# Reshaping a nanobody against 5-hydroxyisourate hydrolase

The target is 5-hydroxyisourate hydrolase from Bacillaceae.

Target sequence: MALTTQVLDLTHGKPAENVLVELYMRHEQSFQRELINANYTNTEGLLEAPLLTEKQMMKADYEILFYIGDYFRKKNLELEEPVFLDIIPIRFGINDETSHYHVPLHVSTWGYQIYQEKLS

Starting nanobody, numbered sequentially along the chain: QVQLVESGGGLVQAGDSLRLSCAASGRTIRNLLMAWFRQAPGKEREFVAAILPAVDKTYYADSVRGRFTISKDNAKNTVNLRMNSLKSEDTAIYYCAAAVNGYVREPGEEDFYDYWGQGTQVTVSS

Every structure and outcome here is a computed prediction about the interface, and none comes from an experiment.

## Round 1: L to D at position 52

The starting design is our first parent. Its L52, in CDR2, only grazes target L35, and the swap puts a short acid in its place. This is a large predicted loss for binding.

The variant cannot be placed reliably on the target, so there are no new contacts to inspect. A carboxylate may be costly here because it would shed water beside a nonpolar side chain that offers nothing in return.

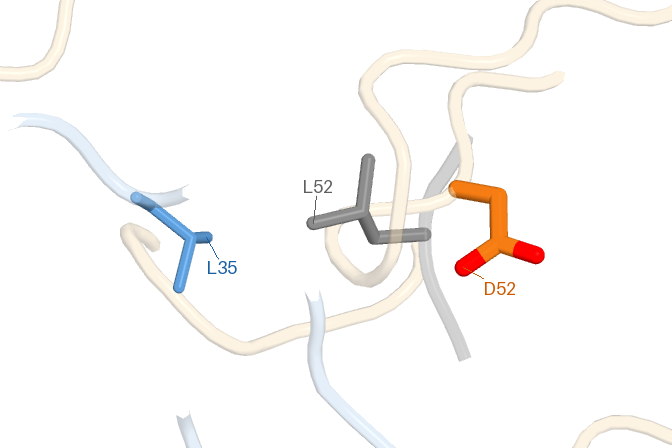
L to D at position 52 near target L35, with the old side chain gray, the new one orange and target residues blue. These views use one predicted model apiece and draw its polar contacts as dashes; the text follows the consensus of the predictions, so the two can differ.

## Round 2: N to W at position 101, Y to L at 103, V to I at 104, F to N at 112

All four swaps fall in CDR3. In the parent, N101 hydrogen-bonds to target N37 and rests on A49, while Y103 lies against target I36 and Q56. Binder V104 contacts target L35 and I36, pairing backbones with the latter, and binder F112 skims target Q56. Against the target, the combination makes for a much worse binder in the prediction.

No dependable bound arrangement emerges. Losing the amide at 101 or the ring at 103 could matter, but the effects cannot be separated.

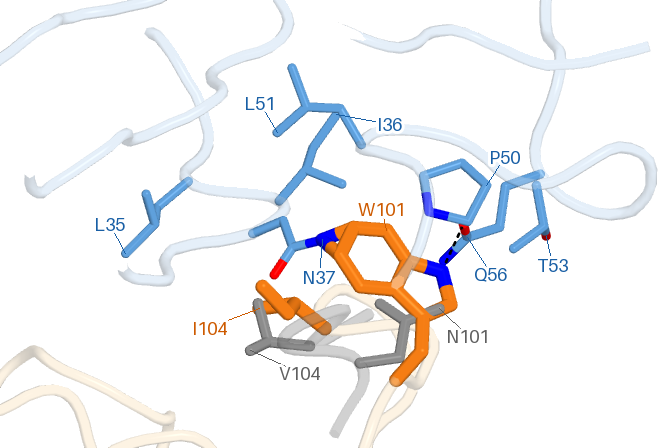
N to W at position 101 and V to I at 104, with target residues including L35, I36, N37 and Q56.

## Round 3: N to W at position 31

N31, in CDR1, makes a backbone hydrogen bond to target N39. With tryptophan here, the modelled association is strongly disfavored relative to the parent.

The complex is too uncertain to read. Tryptophan could in principle keep a backbone bond, so I suspect its broad, rigid ring fits poorly against this target strand.

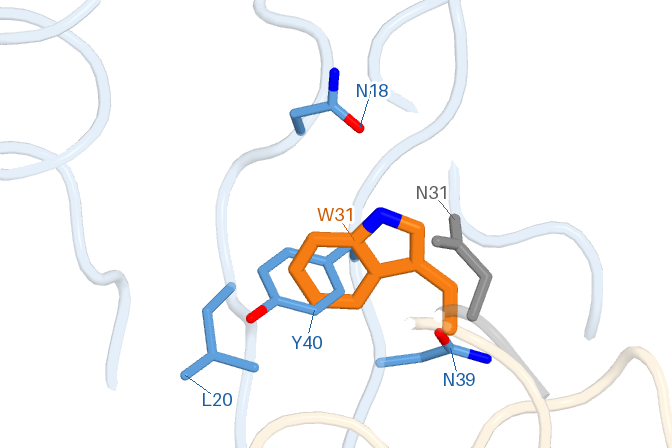
N to W at position 31, laid onto the parent's pose beside target N18, L20, N39 and Y40.

## Round 4: Y to N at position 103

This swap replaces the CDR3 ring that lies against target I36 and Q56 with a small amide. Carrying it, the nanobody is predicted to be a weaker binder than the parent.

N103 still reaches both residues and hydrogen-bonds to target Q56, as binder N101 now does too. However, binder V104 loses its packing against target I36. The extra polar bonds apparently do not repay the loss of nonpolar surface.

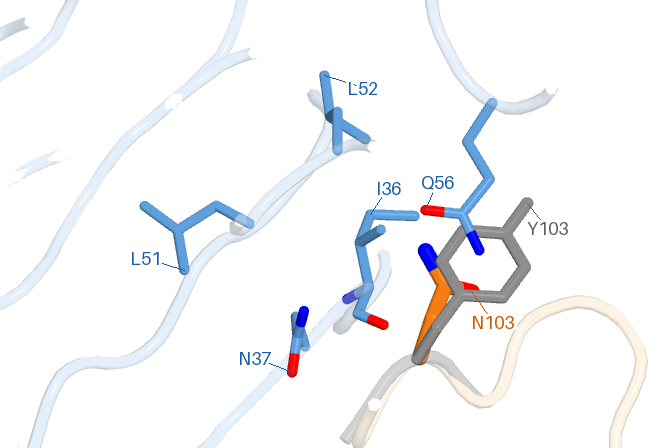
Y to N at position 103, among target I36, N37, L51, L52 and Q56.

## Round 5: V to G at position 100

V100, in CDR3, makes a backbone hydrogen bond to target N39 and leans on target E48. Incorporating glycine is expected to reduce affinity sharply.

The prediction settles on no convincing complex. Branched valine restricts the backbone, whereas glycine frees it, so the swap may loosen the loop as well as remove a contact.

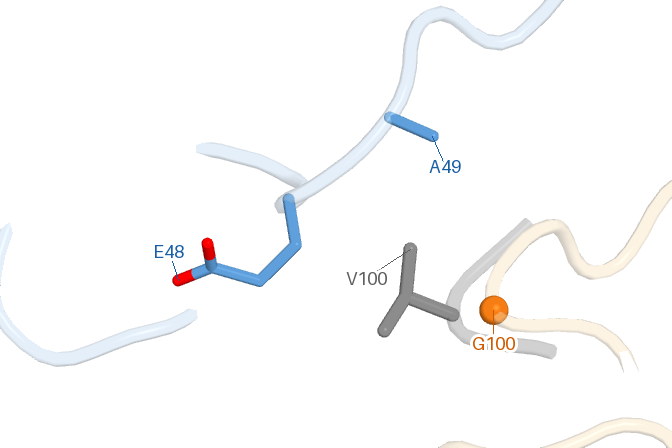
V to G at position 100, beside target E48 and A49.

## Round 6: Y to S at position 103

The parent's Y103, against target I36 and Q56, now becomes serine. The swap is a large computed loss for binding.

Unlike the asparagine variant, this one has no trustworthy placement. Serine keeps a hydroxyl but has very little reach, which suggests that the bulk of the ring is what counts.

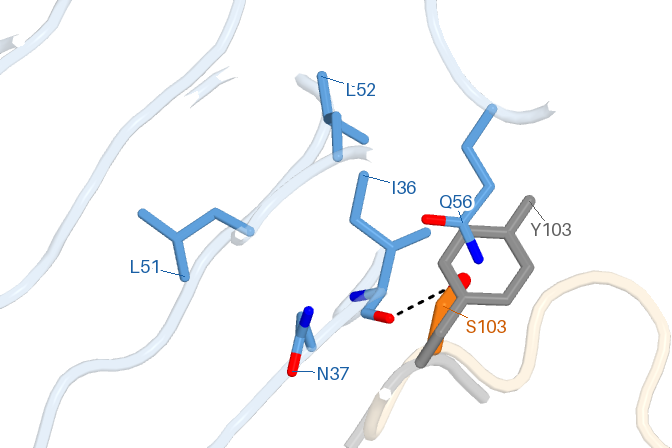
Y to S at position 103, with target I36, N37, L51, L52 and Q56.

## Round 7: A to I at position 54, V to Y at 100, N to M at 101, G to Y at 102

A54, in CDR2, sits against target L20 and Y40. In CDR3, V100 bonds to target N39 and touches E48, N101 bonds to target N37 and touches A49, and G102 makes a backbone bond to target N37. Against the target, enlarging all four makes for a far worse predicted binder.

The bound geometry is unresolved. Added bulk may hold the loops too far out for those hydrogen bonds, though no single swap can be blamed.

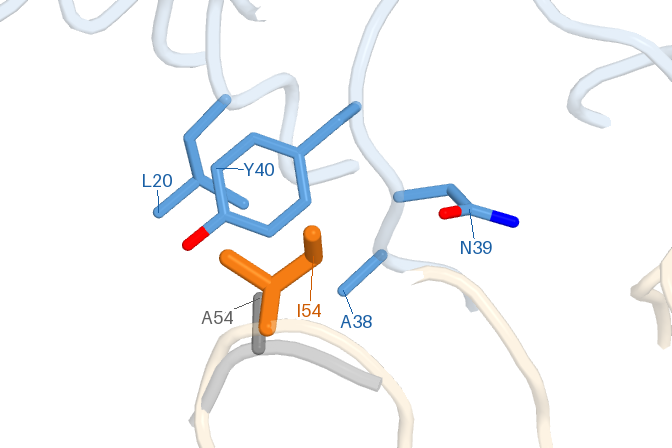
A to I at position 54, laid onto the parent's pose near target L20, A38, N39 and Y40.

## Round 8: G to H at position 102

Here G102, with its backbone bond to target N37, changes alone. For the binder carrying histidine, the predicted association is on par with the parent, and the swap is not kept.

H102 hydrogen-bonds to the backbone of target A38 and rests against N39. Meanwhile, binder N31 and P53 lose their contacts with target N39. There seems to be room for a side chain, with gains and losses roughly cancelling.

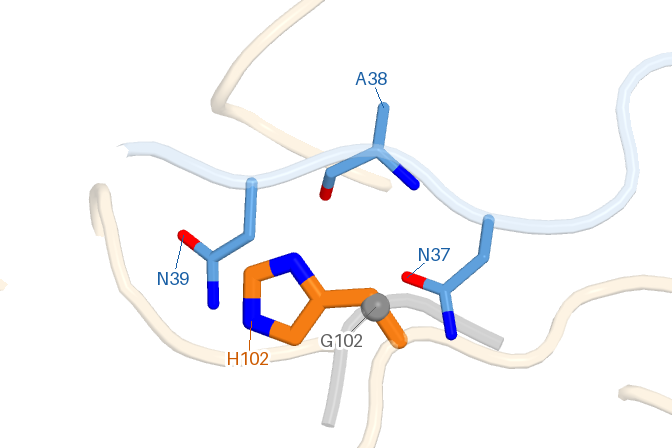
G to H at position 102, beside target N37, A38 and N39.

## Round 9: R to D at position 30

R30, in CDR1, lies against target Y40, with its positive charge close to that of target K74. Carrying aspartate instead, the nanobody is predicted to be a much stronger binder, and it becomes the parent.

D30 keeps the Y40 contact, and the like-charge pairing is gone. CDR2 also adjusts: binder L52 and V55 now meet target A38, while binder P53 leaves target N39. Relief of repulsion is the simplest explanation, perhaps helped by an acid being at home near a lysine.

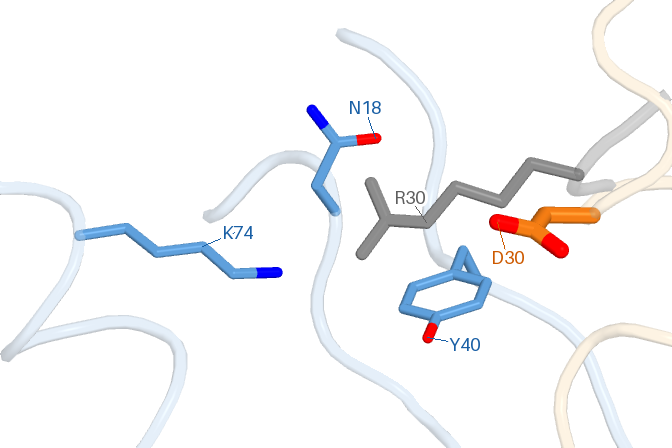
R to D at position 30, with target N18, Y40 and K74.

## Round 10: I to V at position 29, N to R at 31, P to G at 53, P to A at 107

In the new parent, N31 only brushes target N39 and Y40. I29 in CDR1, P53 in CDR2 and P107 in CDR3 have no lasting contact with the target. Incorporating the four swaps is expected to boost affinity, and all are carried forward.

R31 hydrogen-bonds to target N18 and to the backbone of Y40 and T41, makes a backbone bond to N39, and lies along Y40. The other three positions still make no regular contact. Elsewhere, binder A54 gains target A38, and binder Y103 gains target L52 while losing a backbone bond to N37. Arginine, with several donors on a flexible stalk, is the likeliest contributor, but replacing two prolines could also help the loops settle.

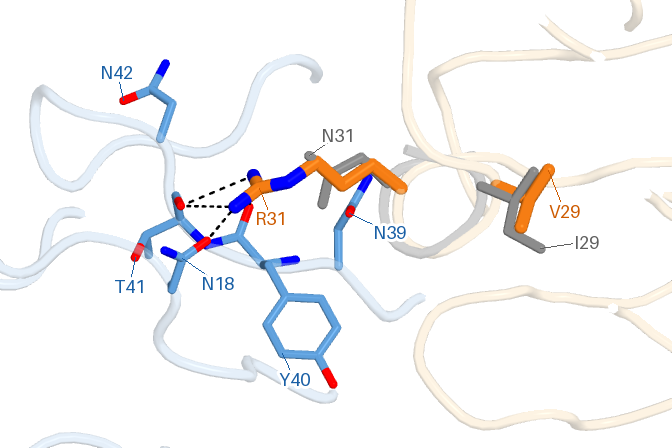
N to R at position 31 and I to V at 29, with target N18, N39, Y40, T41 and N42.

## Round 11: Y to F at position 103

Y103 now sits against target I36, L52 and Q56, and phenylalanine removes only its hydroxyl. The swap is binding-neutral in the prediction, so tyrosine stays.

F103 touches the same residues. Set beside the asparagine and serine results, this argues that the ring does the work and the hydroxyl is dispensable.

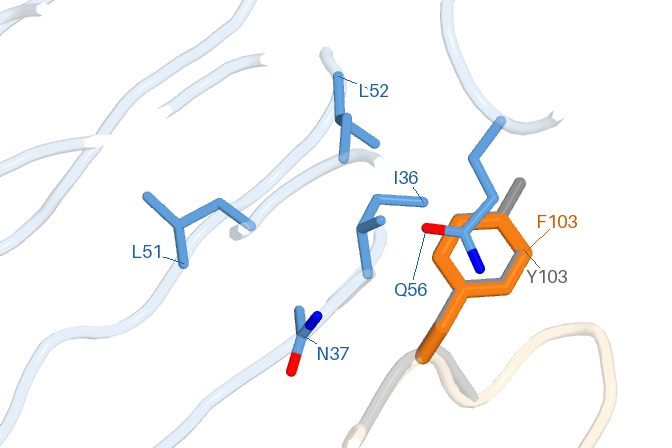
Y to F at position 103, among target I36, N37, L51, L52 and Q56.

## Round 12: F to Y at position 112

F112, late in CDR3, makes only glancing contact with target Q56. Against the target, adding a hydroxyl makes for an essentially unchanged binder as modelled, and the parent stands.

Y112 does hydrogen-bond to Q56. At the rim of an interface, such a bond probably just replaces one with water.

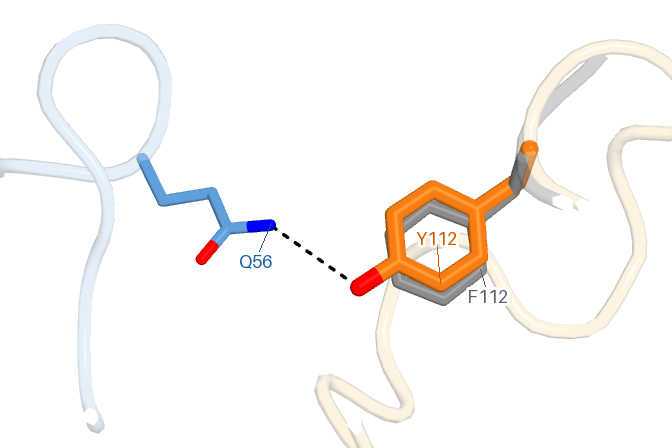
F to Y at position 112, beside target Q56.

## Round 13: E to D at position 106

E106, also in CDR3, scarcely reaches target Q56. With the shorter acid, the computed association is on par with the parent, which keeps glutamate.

D106 has the same marginal contact and the same charge, so the target presumably sees little difference.

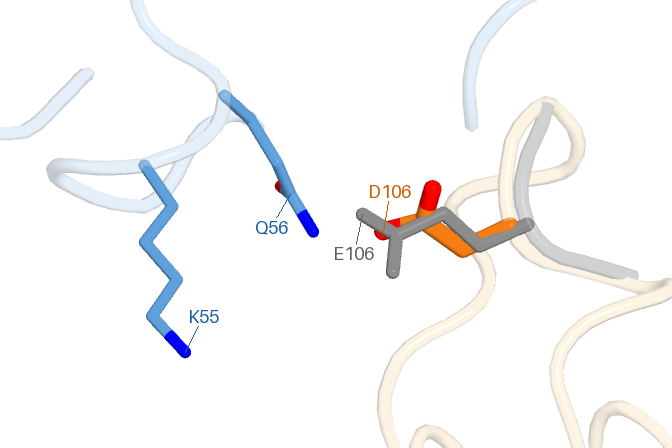
E to D at position 106, near target K55 and Q56.

## Round 14: D to M at position 30

In this parent, D30 makes only light contact with target N39 and Y40. Carrying the longer, uncharged methionine, the nanobody is predicted to be a weaker binder, so aspartate stays.

M30 finds no stable partner, and its neighbor R31 loses its hydrogen bonds to target N39, Y40 and T41. Methionine also avoids repelling target K74, so aspartate seems to offer something more, possibly holding CDR1 where R31 can engage.

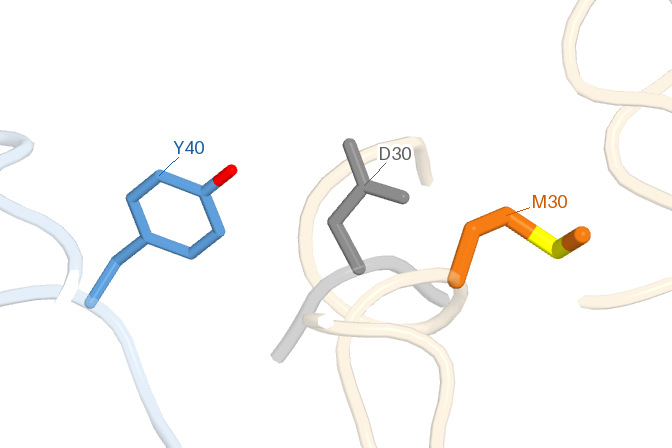
D to M at position 30, beside target Y40.

## Round 15: R to D at position 27, R to N at 31, A to N at 54, K to V at 57

In CDR1, R27 lies against target E48, and R31 bonds to target N18 and the stretch from N39 to T41. In CDR2, A54 nestles against target A38, N39 and Y40, and K57 touches target L35. Incorporating these swaps is expected to reduce affinity greatly, and none is kept.

No credible docking remains to examine. An acid facing target E48, a shorter reach at 31 and crowding at 54 are all plausible causes, but this round cannot distinguish them.

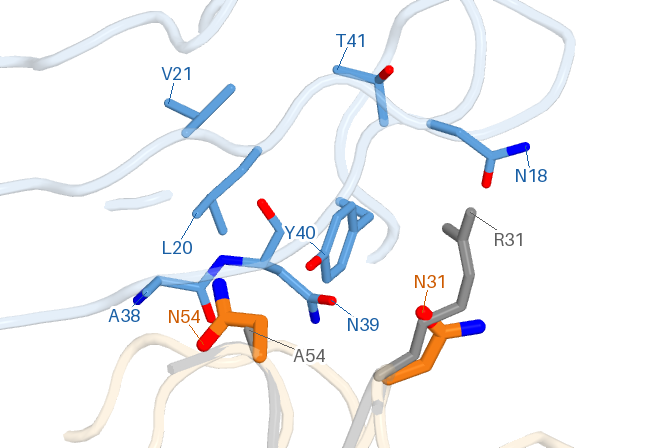
R to N at position 31 and A to N at 54, laid onto the parent's pose near target residues including N18, A38, N39, Y40 and T41.

## Round 16: Y to H at position 103

The tyrosine against target I36, L52 and Q56 gives way to a smaller, more polar ring. The swap is predicted to be binding-neutral, and the parent is retained.

H103 keeps target I36 and Q56 but loses L52. A flat aromatic face against the first two appears to be enough.

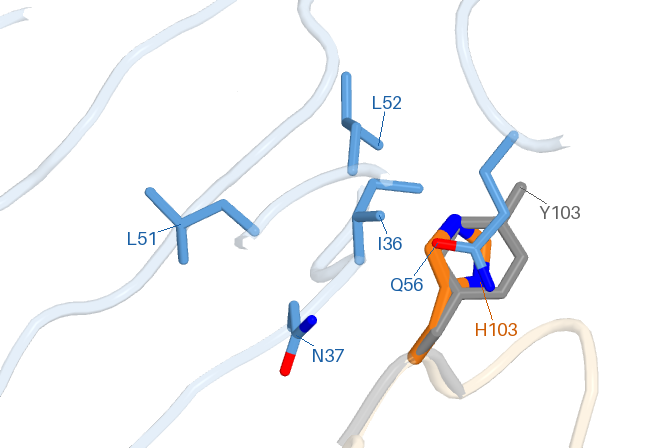
Y to H at position 103, with target I36, N37, L51, L52 and Q56.

## The resulting design and what the target wants

The best design overall comes from round 10 and is predicted to bind far better than the start. It carries I to V at position 29, R to D at 30, N to R at 31, P to G at 53 and P to A at 107.

Final sequence: QVQLVESGGGLVQAGDSLRLSCAASGRTVDRLLMAWFRQAPGKEREFVAAILGAVDKTYYADSVRGRFTISKDNAKNTVNLRMNSLKSEDTAIYYCAAAVNGYVREAGEEDFYDYWGQGTQVTVSS

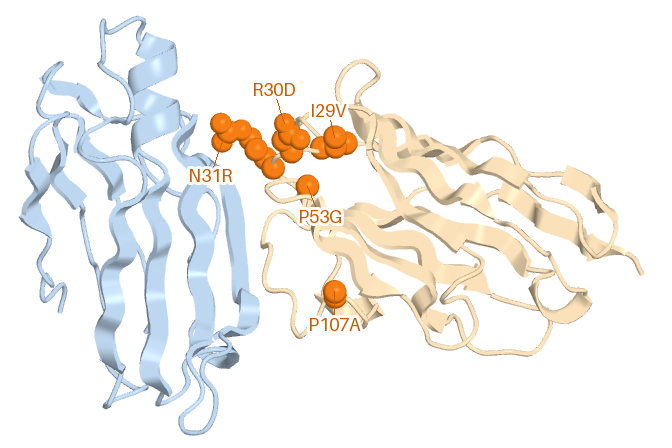
The whole final complex, with the target pale blue, the binder pale orange and side chains that differ from the start as orange spheres.

The predictions favor a binder that follows the target strand from E34 to T41. In CDR1, they favor aspartate at 30 over arginine or methionine. They also support a long hydrogen-bond donor, arginine, at 31, although that swap is never tested alone.

In CDR3, the favored design keeps V100, N101, G102 and V104 hydrogen-bonded to the strand, with R105 forming a salt bridge to target E34. Position 103 wants an aromatic ring against target I36 and Q56, and tyrosine, phenylalanine and histidine serve about equally. CDR2 adds small nonpolar side chains, A54 and V55, around target A38.

On the binder, the predictions argue against a positive charge at 30, tryptophan at 31, aspartate at 52, glycine at 100, small polar residues at 103, and enlarging several close contacts at once. Conservative swaps at the peripheral positions 106 and 112 bring no predicted gain.